The site on this target, an HTH La-type RNA-binding domain-containing protein from Emiliania huxleyi, mixes phenylalanines and a leucine with acidic, basic and small polar side chains. A binder has to cover the greasy surface while compensating nearby polar groups for any water it displaces.

The target sequence is: MAEAASDSSLAPPAELVSQLGFYFSDSNLRRDRFLIRLTGADGTGAVPIETLATFNRVAAHTQDVGVIVAALRQAPGLVVSDDEQSVRRVSPLP

The binder is a nanobody (VHH), which starts as: EVQLVESGGGLVQAGGSLRLSCVASGISVSKSPLAWYRQPPGNERDWVATILKSLILYADSVKGRFTVSRDNAKNTLYLQMNSLEPEDTATYYCWDKNNDIWGQGTLVTVSS

Predicted starting complex, target first:
């Protein structure tokens, strides 16, 4: 099995896409005492991508910010900023 | 093994200052998502500050009075608390997001 990884020319690992989507999901975000402080209570505040890179479950997949950006772009309901420095939910938490 | 050890709490008069320390082992304070919380006597734990790689966020109730800093050589996170008020009385905890580990806490009592 090829190492998933640091090569941003490849598709991001599916597990990374799922993990990033989970962090911001309706079922998780309200309970995440760290992320909710960044996004605000309605969930729409921007989160620095460099902060996501410090999470163990993200770092286990890659240290390459380009791969993290690619994965965030594939996660449904998220928007990466034009400068690729932050990400936010499209819709407020229900 | 990840450990966080808070210290520096004590009794101080209103208007006074204290500096709390959180010494970390098993993680790096420069690279880890961390936070300060406090628990007033008989109450739930309240958020104080969140420490990001490039930014620190503060609860509105402490903005301008509390400042977080790091000493990477000592692997220590600090909470400088100025202009203390009786409502700041609480046990203060540092928290490591990645491992969901709390320190034992350090008690701050602010007398009027």
């Amino acid at each position: 099995m090829a190492e998933a990884a640091s090569d941003s020319s490849l598709a991001p690992p599916a597990e990374l896409v799922s993990q990033l989507g989970f962090y911001f999901s309706d079922s998780n975000l309200r309970r995440d005492r760290f992320l909710i402080r960044l996004t605000g209570a309605d969930g729409t505040g921007a989160v620095p991508i460099e902060t996501l890179a410090t999470f163990n479950r993200v770092a286990a997949h890659t240290q390459d910010v380009g791969v993290i950006v690619a994965a965030l772009r594939q996660a449904p309901g998220l928007v990466v900023s034009d400068d690729e420095q932050s990400v936010r939910r499209v819709s407020p938490l229900p | 093994e990840v450990q966080l050890v808070e210290s520096g709490g004590g009794l101080v008069q209103a208007g006074g200052s204290l500096r709390l320390s959180c010494v970390a082992s098993g993680i790096s304070v420069s690279k880890s998502p961390l936070a300060w919380y406090r628990q007033p006597p008989g109450n739930e734990r309240d958020w104080v500050a969140t420490i990001l790689k490039s930014l620190i966020l503060y609860a509105d109730s402490v903005k301008g009075r509390f400042t977080v800093s790091r000493d990477n050589a000592k692997n220590t996170l600090y909470l400088q608390m100025n202009s203390l008020e009786p409502e700041d009385t609480a046990t203060y905890y540092c928290w490591d997001k990645n491992n969901d580990i709390w320190g034992q806490g350090t008690l701050v009592t602010v007398s009027s």

Residues are numbered sequentially along each chain, not by an antibody scheme. All structures here are computed models, so every effect on binding is a prediction rather than a measurement. Each candidate carries one or more swaps and is compared with the template, the best design up to that point.

The first candidate swaps N to I at position 98 in the binder's CDR3. The asparagine lies against target F55 and N56, and hydrogen-bonds to the N56 side chain and to the target backbone at T54 and N56. The swap is predicted to be strongly deleterious. The model cannot place this binder reliably, probably because isoleucine, though similar in size, has no amide with which to make those bonds.

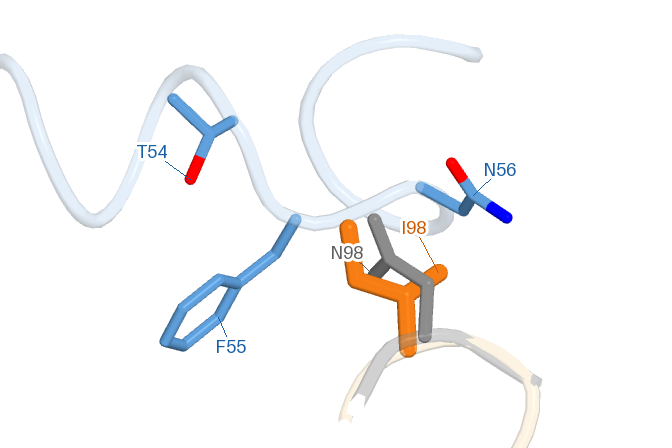
N to I at position 98 is overlaid on the template's pose near target T54, F55 and N56, with the old side chain gray, the new one orange and target residues blue. Dashes in these pictures mark polar contacts in a single prediction; a bond that most other predictions lack is treated as absent in the text.

Next, L to F at position 52 in CDR2 comes with D to N at position 100 in CDR3. The leucine rests on target F34 and L38, and the aspartate forms a salt bridge with target R33. This candidate is predicted to bind far worse, and no dependable binding geometry emerges. The ring may be too bulky, or the lost charge may be needed opposite the arginine; the pair cannot separate these explanations.

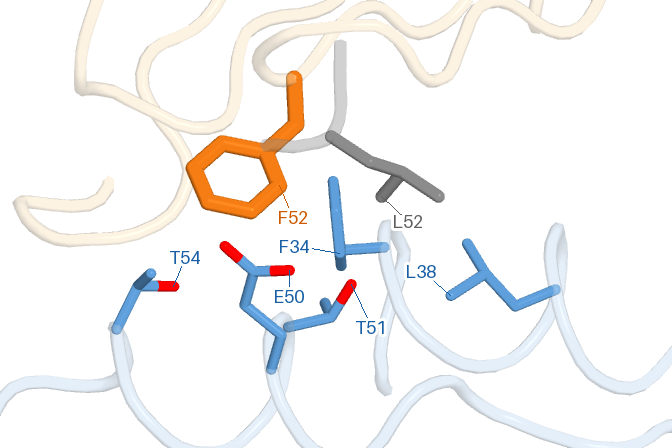
L to F at position 52 is shown with target F34, L38, E50, T51 and T54.

Swapping N to S at position 98 again replaces the amide that bonds to target T54 and N56. The predicted effect is strongly negative, with no trustworthy pose. Serine can form hydrogen bonds, but its short hydroxyl probably cannot span the partners that the amide reaches.

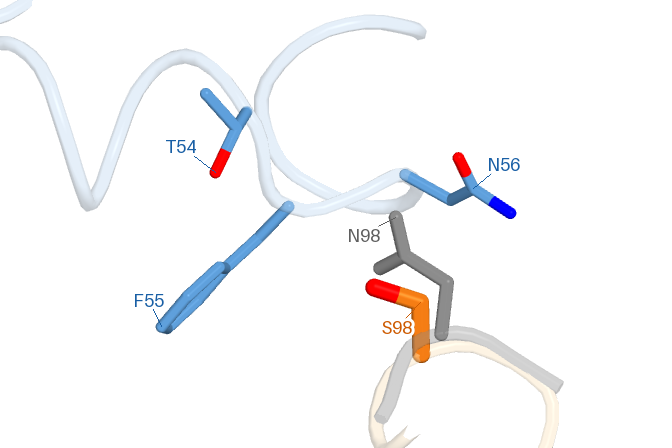
N to S at position 98 is overlaid on the template's pose beside target T54, F55 and N56.

Another candidate combines L to I at position 34 in CDR1 with S to Y at position 54 in CDR2. The leucine only grazes target F34, while the serine hydrogen-bonds to target E50. The modelled interaction gets weaker. Isoleucine keeps the same marginal contact, and tyrosine leans on E50 without the hydrogen bond. Losing a polar partner for the carboxylate is a plausible cause, although the isoleucine may contribute.

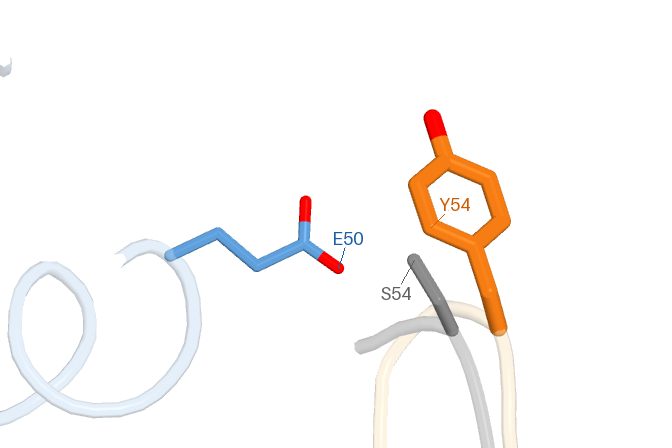
S to Y at position 54 is shown with target E50.

The same L to I at position 34 is then paired with S to D at position 54, again altering the faint contact with target F34 and the hydrogen bond to target E50. Predicted binding is far worse than the template's, and the binder's placement becomes uncertain. Only position 54 distinguishes this candidate from the previous one, which suggests that the deeper loss comes from setting a negative charge against E50.

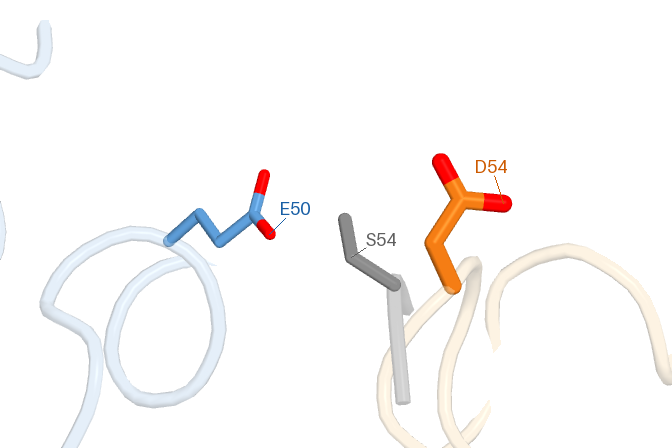
S to D at position 54 appears beside target E50.

N to D at position 98 puts a carboxylate in place of the amide that meets target T54, F55 and N56. This is predicted to be highly deleterious, and it yields no reliable complex. Aspartate has nearly the shape of asparagine, but its side chain is charged and cannot donate a hydrogen bond. Together with the isoleucine and serine results, this suggests a need for a donor of just the right reach.

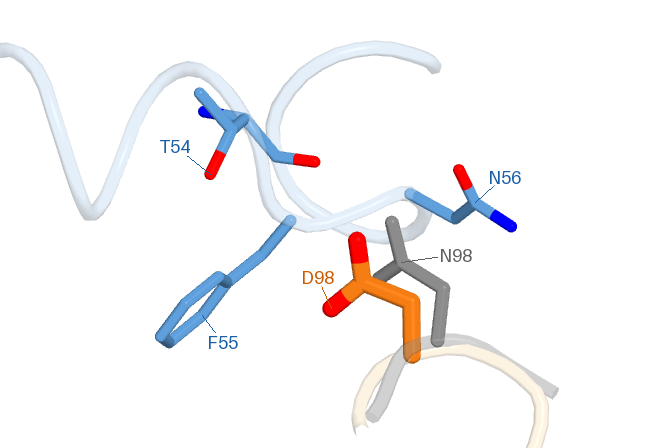
N to D at position 98 is laid onto the template's pose with target T54, F55 and N56.

L to M at position 57, where the CDR2 leucine touches target L38, is tried together with N to D at position 98, where the asparagine bonds to target T54 and N56. The modelled interaction gets much weaker, leaving no credible pose. The aspartate alone already causes a large loss, so little can be concluded about methionine.

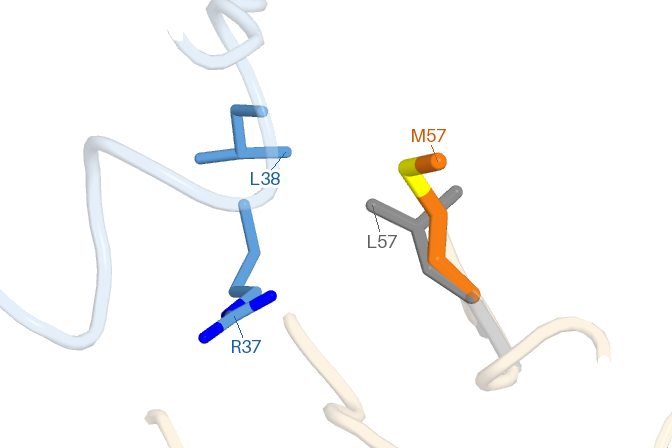
L to M at position 57 is laid onto the template's pose near target R37 and L38.

The next candidate swaps S to R at position 54 and N to T at position 99 in CDR3. The serine hydrogen-bonds to target E50, and the asparagine just brushes target N56. The pair is predicted to be beneficial and becomes the template. Binder R54 lies along E50 and forms a salt bridge with it, while binder T99 makes no lasting contact and binder P33 loses its contact with target T54. Charge pairing is the likely gain, consistent with the loss seen for aspartate here, though the arginine is not tested alone.

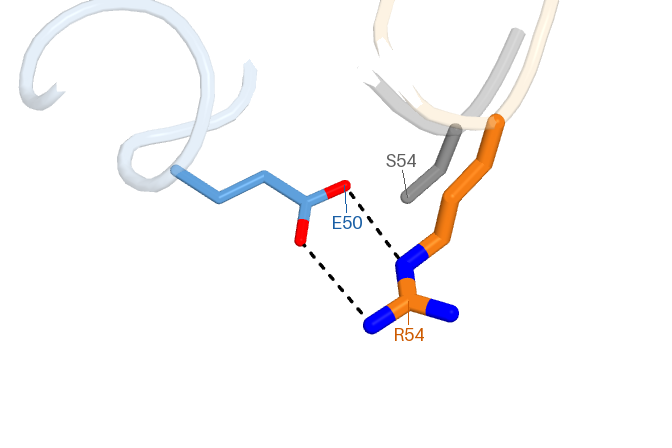
S to R at position 54 is shown opposite target E50.

On this template, P to S at position 33 in CDR1 accompanies K to T at position 97 in CDR3. Both original residues sit against target F34 and F55, and the lysine also makes a salt bridge with target D32. The predicted effect is large and negative, and the model finds no convincing arrangement. Two small polar residues probably cover the phenylalanines poorly, and threonine is unlikely to reach D32, but the share of each swap is unknown.

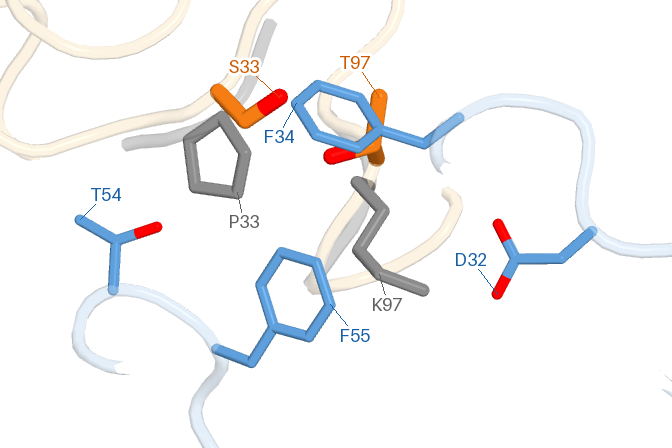
K to T at position 97 and P to S at position 33 are overlaid on the template's pose with target D32, F34, T54 and F55.

A single swap, K to Y at position 97, replaces the lysine that pairs with target D32 and lies across target F34 and F55. This candidate is predicted to bind better, and the tyrosine is carried forward. It hydrogen-bonds to D32 and presses against all three residues. An aromatic ring probably suits the phenylalanines better than a flexible lysine chain, while the hydroxyl still gives the aspartate a partner.

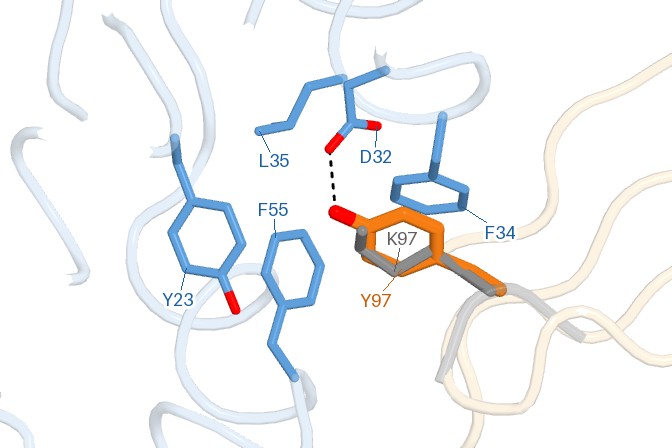
K to Y at position 97 is shown among target Y23, D32, F34, L35 and F55.

T to Q at position 50 in CDR2 is combined with Y to F at position 97. The threonine contacts target F34, and the tyrosine joins target D32 to the patch formed by F34 and F55. The combination is predicted to be strongly deleterious. Phenylalanine stays on both target rings but loses D32 entirely; glutamine touches target F34 and R37 and adds a hydrogen bond to the F34 backbone. The missing hydroxyl is a likely cost, though the longer glutamine could also fit poorly despite its added contacts.

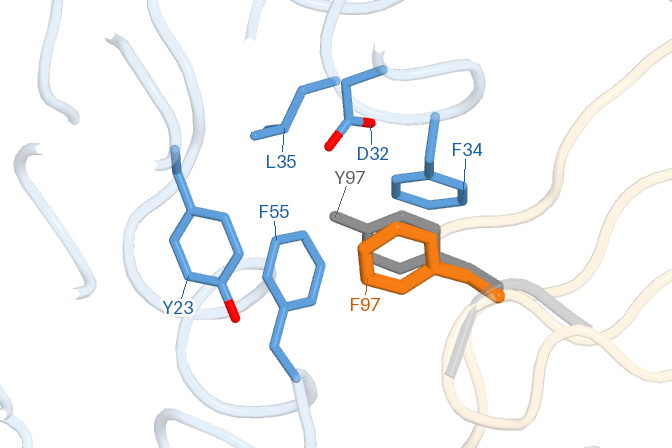
Y to F at position 97 is shown with target Y23, D32, F34, L35 and F55.

Two neighbouring CDR2 swaps follow, L to V at position 52 and K to L at position 53. The original leucine lies on target F34 and L38, while the lysine hardly reaches target E50 in the template. The modelled interaction gets stronger, and both swaps are kept. Binder V52 meets target F34, T51 and T54, and binder L53 rests on target E50 and T54. Binder L55 also gains contact with target L38, as does binder L57 with target R37. The loop seems to seat more closely as a whole, which cannot be credited to either swap alone.

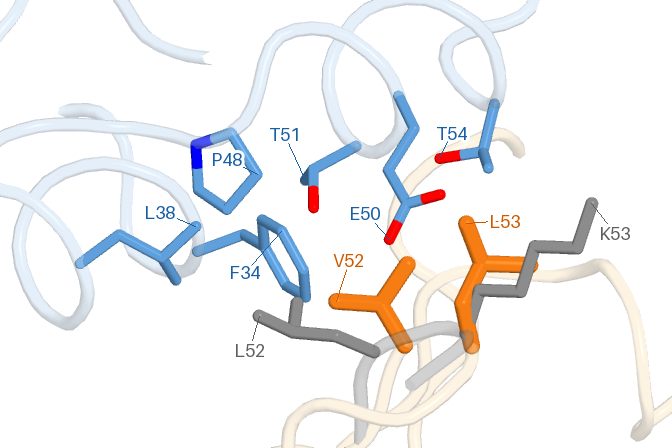
L to V at position 52 and K to L at position 53 appear with target F34, L38, P48, E50, T51 and T54.

K to H at position 31 changes a CDR1 residue that only skims target T54. The swap is predicted to be about neutral, so the template keeps its lysine. Histidine does settle against T54, but this extra contact apparently adds little.

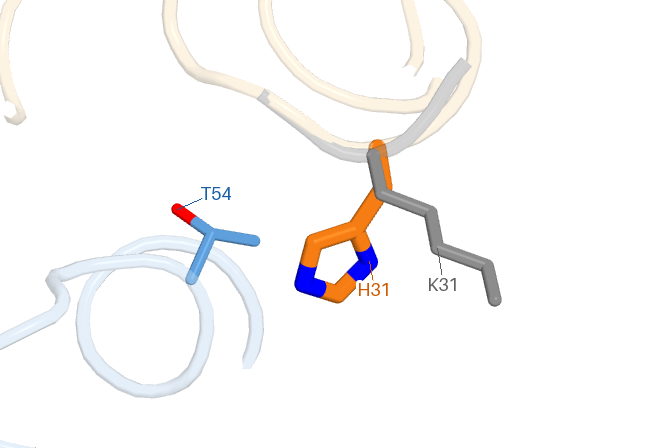
K to H at position 31 is shown next to target T54.

A further candidate has V to I at position 52 and Y to N at position 97. The valine touches target F34, T51 and T54, and the tyrosine engages target D32, F34 and F55. The predicted effect is negative. Isoleucine preserves the valine's contacts, whereas asparagine retains only F34. That points to the shorter residue at 97 as the likelier cause, without clearing the isoleucine.

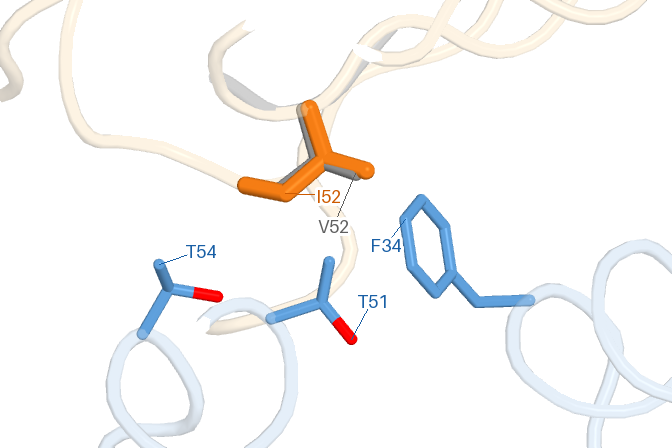
V to I at position 52 is shown with target F34, T51 and T54.

L to W at position 57 comes with D to R at position 100. The leucine lies against target R37 and L38, and the aspartate is paired with target R33. This candidate is predicted to bind much worse, and its pose is too uncertain to read. Arginine would be expected to repel R33, and tryptophan may crowd the target helix; either could explain the loss.

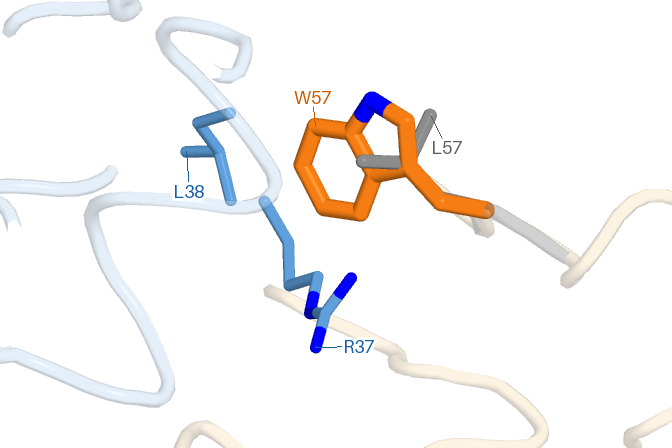
L to W at position 57 is overlaid on the template's pose beside target R37 and L38.

I to K at position 51 in CDR2 is paired with Y to W at position 97. The isoleucine has only a glancing contact with target F34, while the tyrosine bonds to target D32 and covers F34 and F55. The modelled interaction gets far weaker. Tryptophan nevertheless keeps those contacts, including the hydrogen bond, and adds target Y23, while lysine has no stable target partner. The contacts do not explain this loss. One possibility is that position 51 faces into the nanobody, where a charge would unsettle CDR2.

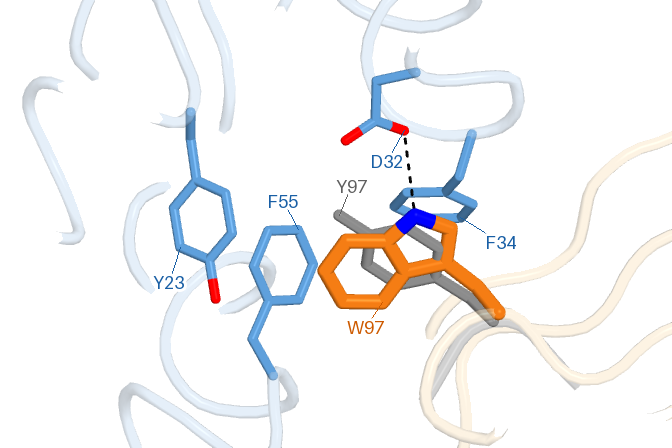
Y to W at position 97 is shown among target Y23, D32, F34 and F55.

The best design overall carries L to V at position 52, K to L at position 53, S to R at position 54, K to Y at position 97 and N to T at position 99. It is predicted to bind far better than the starting nanobody, and its interface is modelled with confidence.

Its sequence is: EVQLVESGGGLVQAGGSLRLSCVASGISVSKSPLAWYRQPPGNERDWVATIVLRLILYADSVKGRFTVSRDNAKNTLYLQMNSLEPEDTATYYCWDYNTDIWGQGTLVTVSS

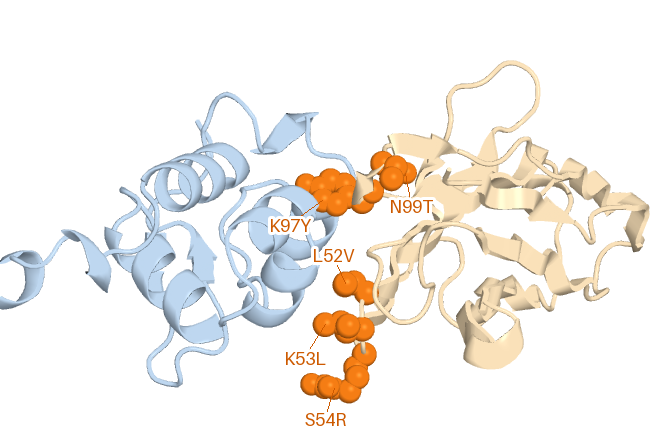
The whole final complex shows the target in pale blue and the binder in pale orange, with side chains that differ from the start as orange spheres.

For this target, the predictions favor a binder that covers F34 and F55 and supplies matched partners for the polar groups around them. Binder P33, T50, V52, W95 and Y97 surround target F34, with Y97 offering both a ring and a hydroxyl that reaches target D32. Position 98 is best served by asparagine, whose amide bonds to the target backbone and N56. In CDR2, aliphatic residues at 52, 53, 55 and 57 fit the target's helical surface. Opposite charges complete the interface, with binder R54 facing target E50 and binder D100 facing target R33. The nanobody framework takes part too, placing Y37 and W102 against target R33 and W47 against target R37.

The predictions argue most clearly against replacing binder N98, even conservatively, and against an acid opposite target E50. On the less direct evidence of paired swaps, they also disfavor removing the negative charge at binder position 100, losing the reach from 97 to target D32, putting large aromatics at 52 or 57, and placing a charge at 51.